Client: My target is a Bacillota [ribosomal protein bS18]-alanine N-acetyltransferase: MILREMLVDDLDQVMEIEQDLFHVPWTKEGFFTFLTRDDAMFLVVEEKEKILGYCGLLMVLDEGDITNVAVRRDRQKEGIGAFLMQSLIRLAAEREVTTIHLEVRVGNETAIRLYERMGFTGDGIRKAYYSDPVEDALLMTRHPE

The starting minibinder is: DFDNLEVELTDKEKIGKRYYYAAEISFEGQKYRGNLLTESDDPEDVKKQFREAFEKGKITFVL

Predicted starting complex, target first:
């Protein structure tokens, strides 16, 4: 499976994944808007024309904010999330984006463990950040190696 | 058309049952970053996979 840039033609498959996994999904128009920006990097994992997962990064100077990290429900726990994150971090570093931030539901232990393996550490809590259900966010940051 | 395509593997890490590879791909004086996840542990097979992905226009990250 290969990592590549997200394209407009991917958005139907991306929306299928987004709507299956997230309680408050981004809209197709939201993804389209970010795909046209030079300060955003959106990536997909593809295998034989099938989109298996995606992630996004919004960049300002040497800092980035991860937006969505998603893997098809039937393809989770195969290392695809780790592949997405590792590729994103390396591509960001090549653009001199070396400090990366994210938010994650405090109860999402699987995602938190993945981010810890990728070098992220918790640096704060944002109370009642998420809705449906209401949940705190763990703020995590990866610092330059 | 792709006769002067060169692939150099620059990173390898095991992720579960698969291997992450990064490559630097040189073509017509330009360099590109490729990223691949595969079950293959054979460097020549992995280079072939990167070549095929580049030839299909799927590796576009310019260095």
């Amino acid at each position: 499976m290969i990592l590549r840039e997200m394209l407009v033609d991917d958005l139907d498959q991306v929306m299928e994944i987004e709507q299956d996994l997230f309680h408050v999904p981004w809209t197709k128009e939201g993804f389209f808007t970010f795909l046209t920006r030079d300060d955003a990097m959106f990536l997909v994992v593809e295998e034989k024309e099938k989109i298996l997962g995606y992630c996004g990064l919004l960049m300002v100077l040497d800092e980035g904010d991860i937006t969505n990290v998603a893997v098809r429900r039937d393809r989770q726990k195969e290392g695809i999330g780790a592949f997405l994150m590792q590729s994103l971090i390396r591509l960001a570093a090549e653009r001199e984006v070396t400090t990366i931030h994210l938010e994650v539901r405090v109860g999402n232990e699987t995602a938190i463990r993945l981010y810890e393996r990728m070098g992220f550490t918790g640096d704060g809590i944002r109370k009642a950040y998420y809705s449906d259900p209401v949940e705190d966010a763990l703020l995590m940051t990866r610092h330059p190696e | 058309d792709f006769d002067n395509l060169e692939v150099e593997l620059t990173d390898k890490e095991k992720i579960g049952k698969r291997y992450y590879y990064a490559a630097e791909i040189s073509f017509e004086g330009q360099k590109y970053r490729g990223n691949l996840l595969t079950e293959s542990d054979d460097p020549e097979d992995v280079k072939k996979q990167f070549r095929e992905a580049f030839e299909k226009g799927k590796i576009t990250f310019v260095l």

Where do they meet?

Consultant: Binder strand 3 pairs with the target's Met1 and Leu3, beside a target helix bearing Phe83, Gln86, Ser87, Arg90, Leu91 and Glu94. All structures and binding effects here come from computational prediction, not laboratory testing.

Client: Rate the binder swaps Asp11Ser/Leu36Arg: helps, hurts, or neutral?

Consultant: Hurts badly, by prediction. Asp11 forms a salt bridge with target Arg90, and Leu36 rests against target Ile2. The variant has no reliable placement, and either swap could be responsible.

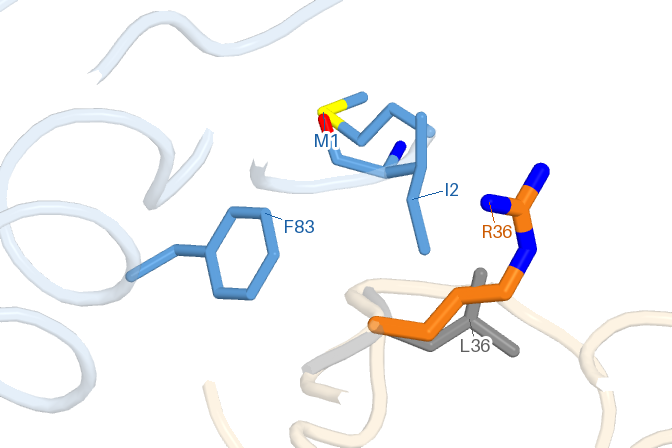
Leu36Arg overlaid on the parent's pose near target Met1, Ile2 and Phe83, with the old side chain gray, the new orange and target residues blue. Here and below, any dashes link polar atoms that lie close in one sampled model; only those that persist from model to model count as bonds in the text.

Client: Does Phe61Arg do anything to binding at all?

Consultant: Yes, it sharply weakens predicted binding, leaving no dependable pose. This loop phenylalanine nestles among target Leu3, Arg4, Glu5, Leu43 and Leu91, a largely greasy pocket that probably rejects a charge.

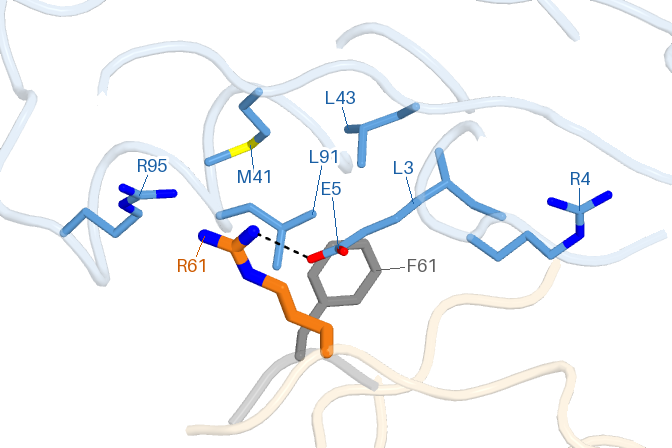
Phe61Arg with target Leu3, Leu43 and Leu91.

Client: Is Phe61Tyr/Leu63Glu predicted to be the better binder?

Consultant: No, predicted far worse, with its position uncertain. Tyrosine may bury a hydroxyl in that pocket, while glutamate replaces a leucine touching target Glu94 and could repel it. The effects can't be separated.

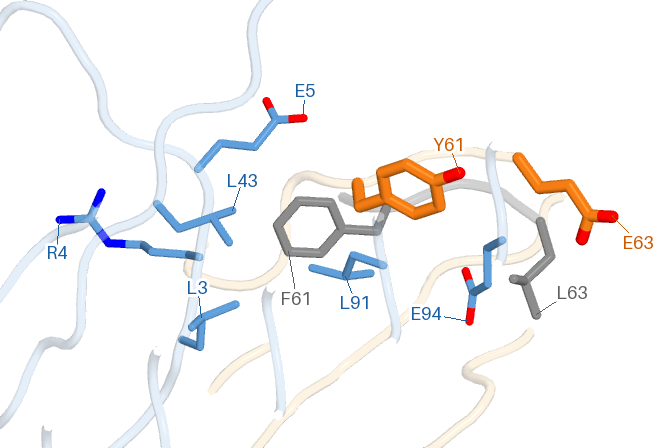
Phe61Tyr/Leu63Glu with target Leu3, Leu43, Leu91 and Glu94.

Client: Could you check whether Arg33Met/Leu36Ile gives the target a stronger partner?

Consultant: Yes, a stronger one in the model, so it becomes the parent. On strand 3, Met33 gives up arginine's salt bridge to target Glu94 and lies against Arg90 and Leu91. Ile36 still touches target Ile2. Shedding a positive charge near Arg90 may help, but neither swap is isolated.

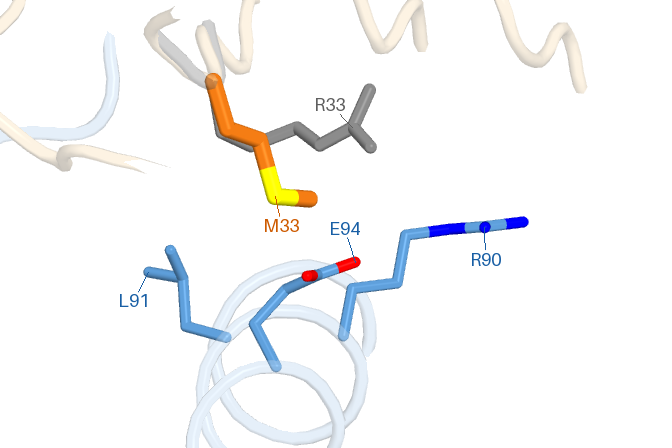
Arg33Met with target Arg90, Leu91 and Glu94.

Client: Verdict on Leu37His/Ala53Lys?

Consultant: Predicted to be very detrimental, with no trustworthy pose. Leu37 pairs with target Met1's backbone and packs against Met1 and Phe83; helix residue Ala53 grazes target Ile2. Both swaps bring polarity to nonpolar neighbors, a plausible cause.

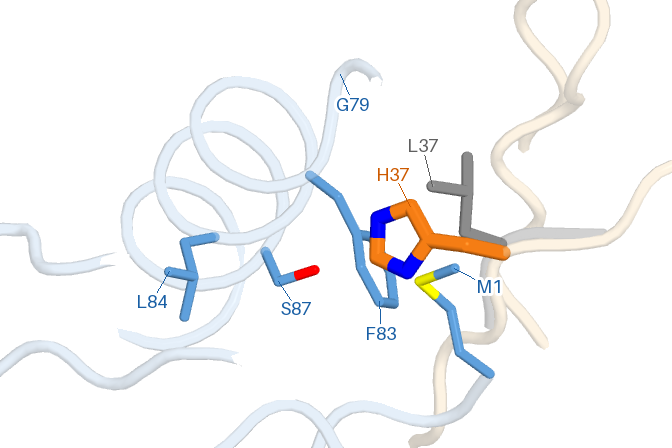
Leu37His overlaid on the parent's pose near target Met1 and Phe83.

Client: Is Asn35Ile/Ala53Val worth synthesizing for tighter binding?

Consultant: Likely yes: predicted binding improves, making this the parent. Ile35 keeps asparagine's backbone hydrogen bond to target Leu3 and its packing on Leu3 and Ser87, and adds Phe83 and Leu91. Val53 now sits firmly against target Ile2. Both add nonpolar contact, which may explain their joint gain.

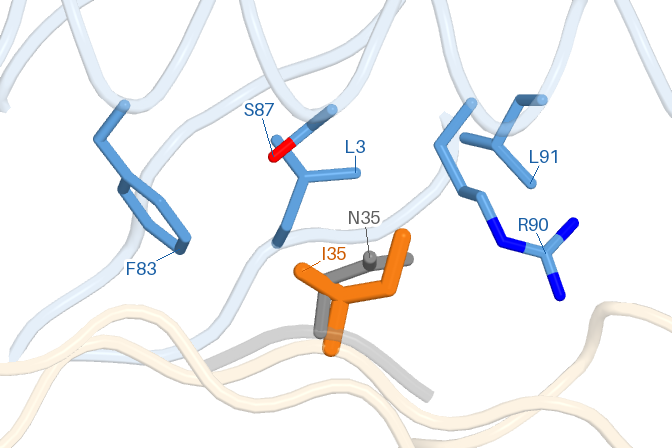
Asn35Ile with target Leu3, Phe83, Ser87 and Leu91.

Client: How would you rate Arg18Val/Lys58Arg?

Consultant: It is expected to hurt a lot. Arg18, on strand 2, packs against target Met1 and binds Glu78 through a salt bridge and a backbone hydrogen bond; valine only brushes Glu78. Loop residue Lys58 bridges target Glu46 and Glu49, whereas arginine keeps just Glu46 and nears the like-charged Arg4.

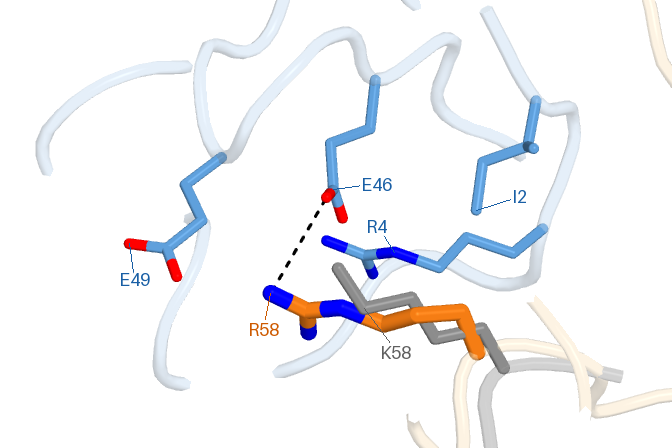
Lys58Arg with target Arg4, Glu46 and Glu49.

Client: Does Arg18Ala/Lys58Arg affect binding?

Consultant: Yes, it weakens it in the model, though less severely. Ala18 makes no lasting target contact, and Arg58 again misses Glu49 and approaches Arg4. Lost charge pairing probably matters, but neither design shows which position costs more.

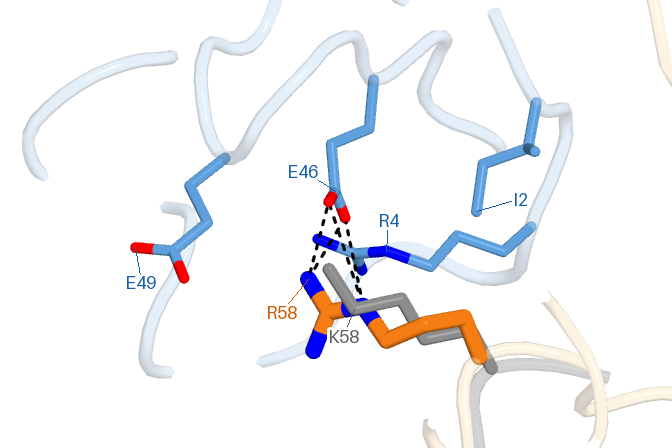
Lys58Arg with target Ile2, Arg4, Glu46 and Glu49.

Client: Is Asp11Tyr/Lys58Leu predicted to bind better?

Consultant: No, predicted much worse. On strand 1, Tyr11 trades the salt bridge with target Arg90 for packing there and a hydrogen bond to Gln86. Leu58 loses both glutamate bridges and hardly reaches the target. The new contacts apparently can't replace the charge pairs.

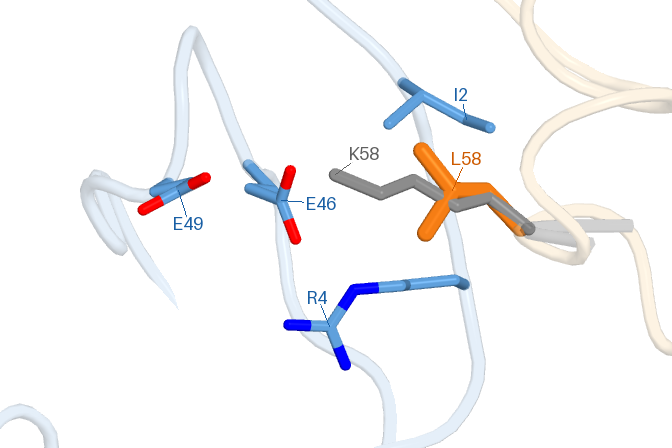
Lys58Leu with target Ile2, Arg4, Glu46 and Glu49.

Client: Would Glu13Gln/Phe61Arg make a stronger partner than the parent?

Consultant: No, a far weaker one, as computed. Gln13 hydrogen-bonds to target Gln86, which Glu13 only skims. But Arg61 abandons phenylalanine's pocket and just grazes target Glu94 and Arg95. Given its earlier result alone, it is the likely culprit.

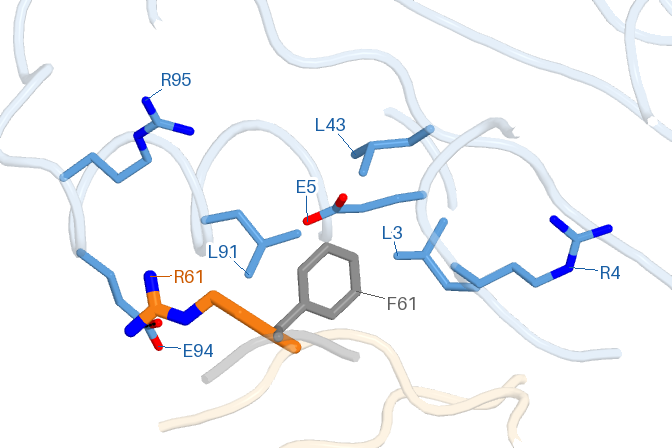
Phe61Arg with target Leu3, Leu43, Leu91, Glu94 and Arg95.

Client: Your verdict on Tyr20Phe/Ile35Leu?

Consultant: Predicted neutral, so the parent stays. On strand 2, Phe20 retains target Phe83 and Gln86 and exchanges Ser87 for Arg90. Leu35 loses Phe83 but keeps its other contacts. Tyrosine's hydroxyl looks dispensable, unless the swaps offset each other.

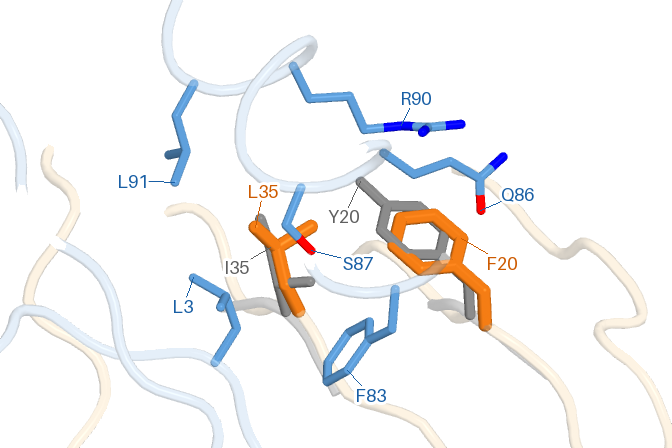
Tyr20Phe/Ile35Leu with target Leu3, Phe83, Gln86, Ser87 and Arg90.

Client: Is Leu37Phe worth making?

Consultant: Probably not; predicted binding looks unchanged, and Leu37 stays. The ring preserves the Met1 and Phe83 contacts and adds target Gly79 and Ile80. Binder Ile15 loses its contact with Phe83, perhaps canceling the benefit.

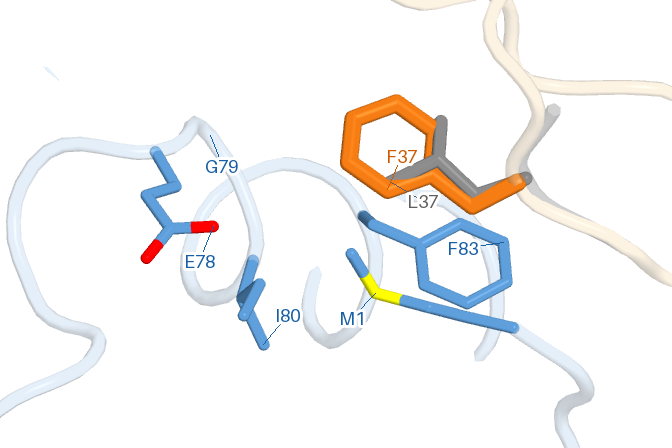
Leu37Phe with target Met1, Gly79, Ile80 and Phe83.

Client: Rate Leu37Ile for me.

Consultant: It hurts greatly in the prediction. Isoleucine keeps the same backbone bond and the same partners, Met1 and Phe83, so its contacts don't explain the drop. Branching next to the backbone, which leucine and phenylalanine lack, may fit poorly here.

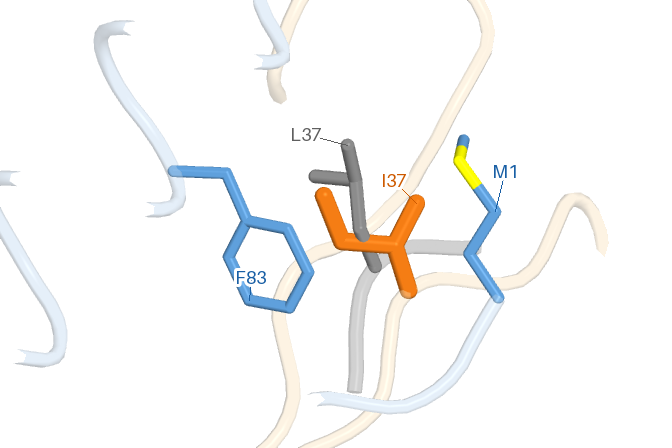
Leu37Ile with target Met1 and Phe83.

Client: Does Ile35Phe change binding at all?

Consultant: Yes, it strengthens predicted binding and becomes the parent. Phe35 holds the backbone bond, keeps target Leu3, Phe83, Ser87 and Leu91, and also reaches Arg90. The larger ring probably fills the space between the target's strand and helix better, although binder Ile15 loses Phe83 and Met33 loses Leu91.

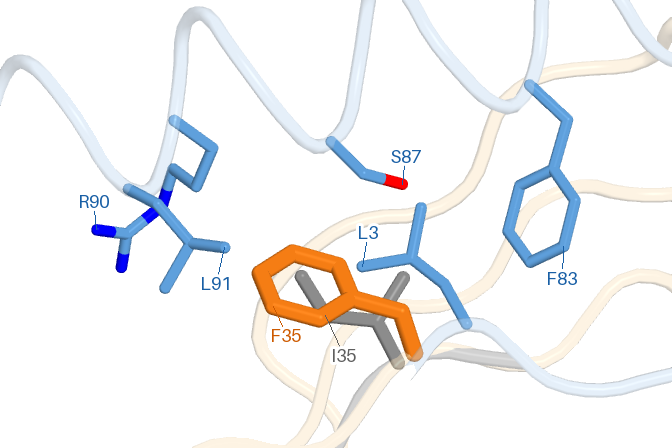
Ile35Phe with target Leu3, Phe83, Ser87, Arg90 and Leu91.

Client: Is Tyr20Gln predicted to be the better binder?

Consultant: No, predicted worse. Glutamine still touches target Phe83 and Gln86, and hydrogen-bonds to Ser87 where tyrosine packs against it. A broad ring seems to cover this helix face better, consistent with phenylalanine being tolerated.

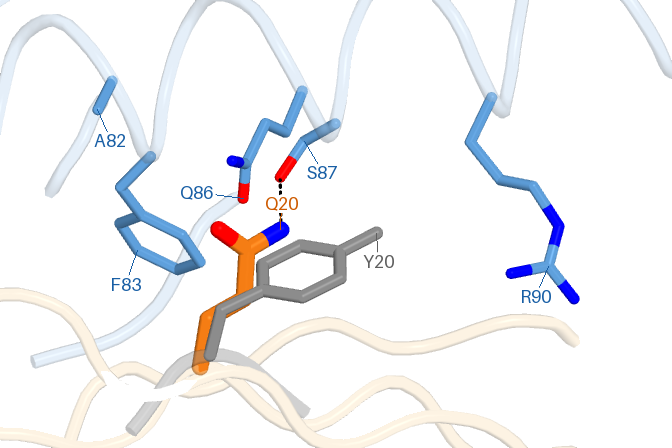
Tyr20Gln with target Phe83, Gln86 and Ser87.

Client: Could you check whether Met33Ala/Thr60Tyr is a stronger partner?

Consultant: No, it is modelled as much weaker. Met33 lies against target Arg90 and Glu94, and loop residue Thr60 hydrogen-bonds to target Glu5. Neither replacement keeps a steady contact, so either loss could matter.

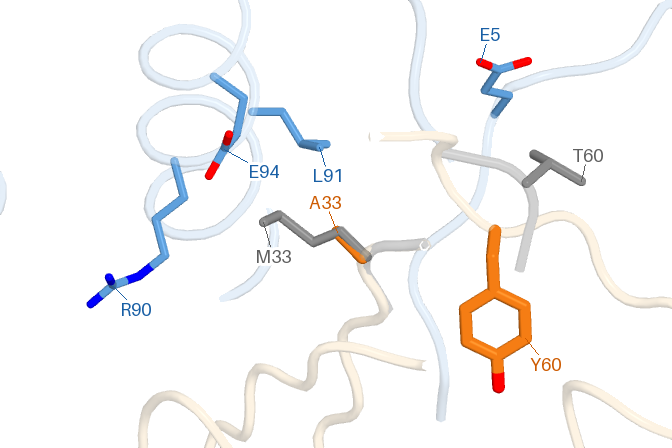
Met33Ala/Thr60Tyr with target Glu5, Arg90 and Glu94.

Client: Which design is best overall?

Consultant: The one carrying Arg33Met/Asn35Phe/Leu36Ile/Ala53Val, predicted to bind far better than the start, with a confidently modelled interface: DFDNLEVELTDKEKIGKRYYYAAEISFEGQKYMGFILTESDDPEDVKKQFREVFEKGKITFVL

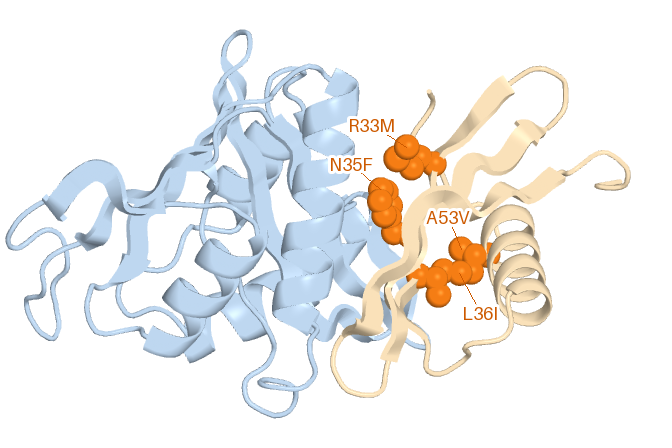
The final complex, with the target pale blue, the binder pale orange and side chains that differ from the start as orange spheres.

Client: So what does this target want from a binder?

Consultant: The predictions favor a strand pairing with target Met1 and Leu3, surrounded by well-fitted nonpolar side chains. On the binder, that means phenylalanine at 35 between the target's strand and helix, phenylalanine at 61 in the pocket of target Leu3, Leu43 and Leu91, leucine or phenylalanine at 37, and an aromatic ring at 20. Met33, Ile36 and Val53 are favored too, though each arrives with another swap.

Around that core, the predictions favor keeping binder Asp11, Arg18 and Lys58 opposite target Arg90, Glu78 and Glu46, and Thr60 beside Glu5, all on evidence from paired swaps. They argue against arginine at 61, isoleucine at 37, glutamine at 20 and, less certainly, other polar groups on the greasy patches.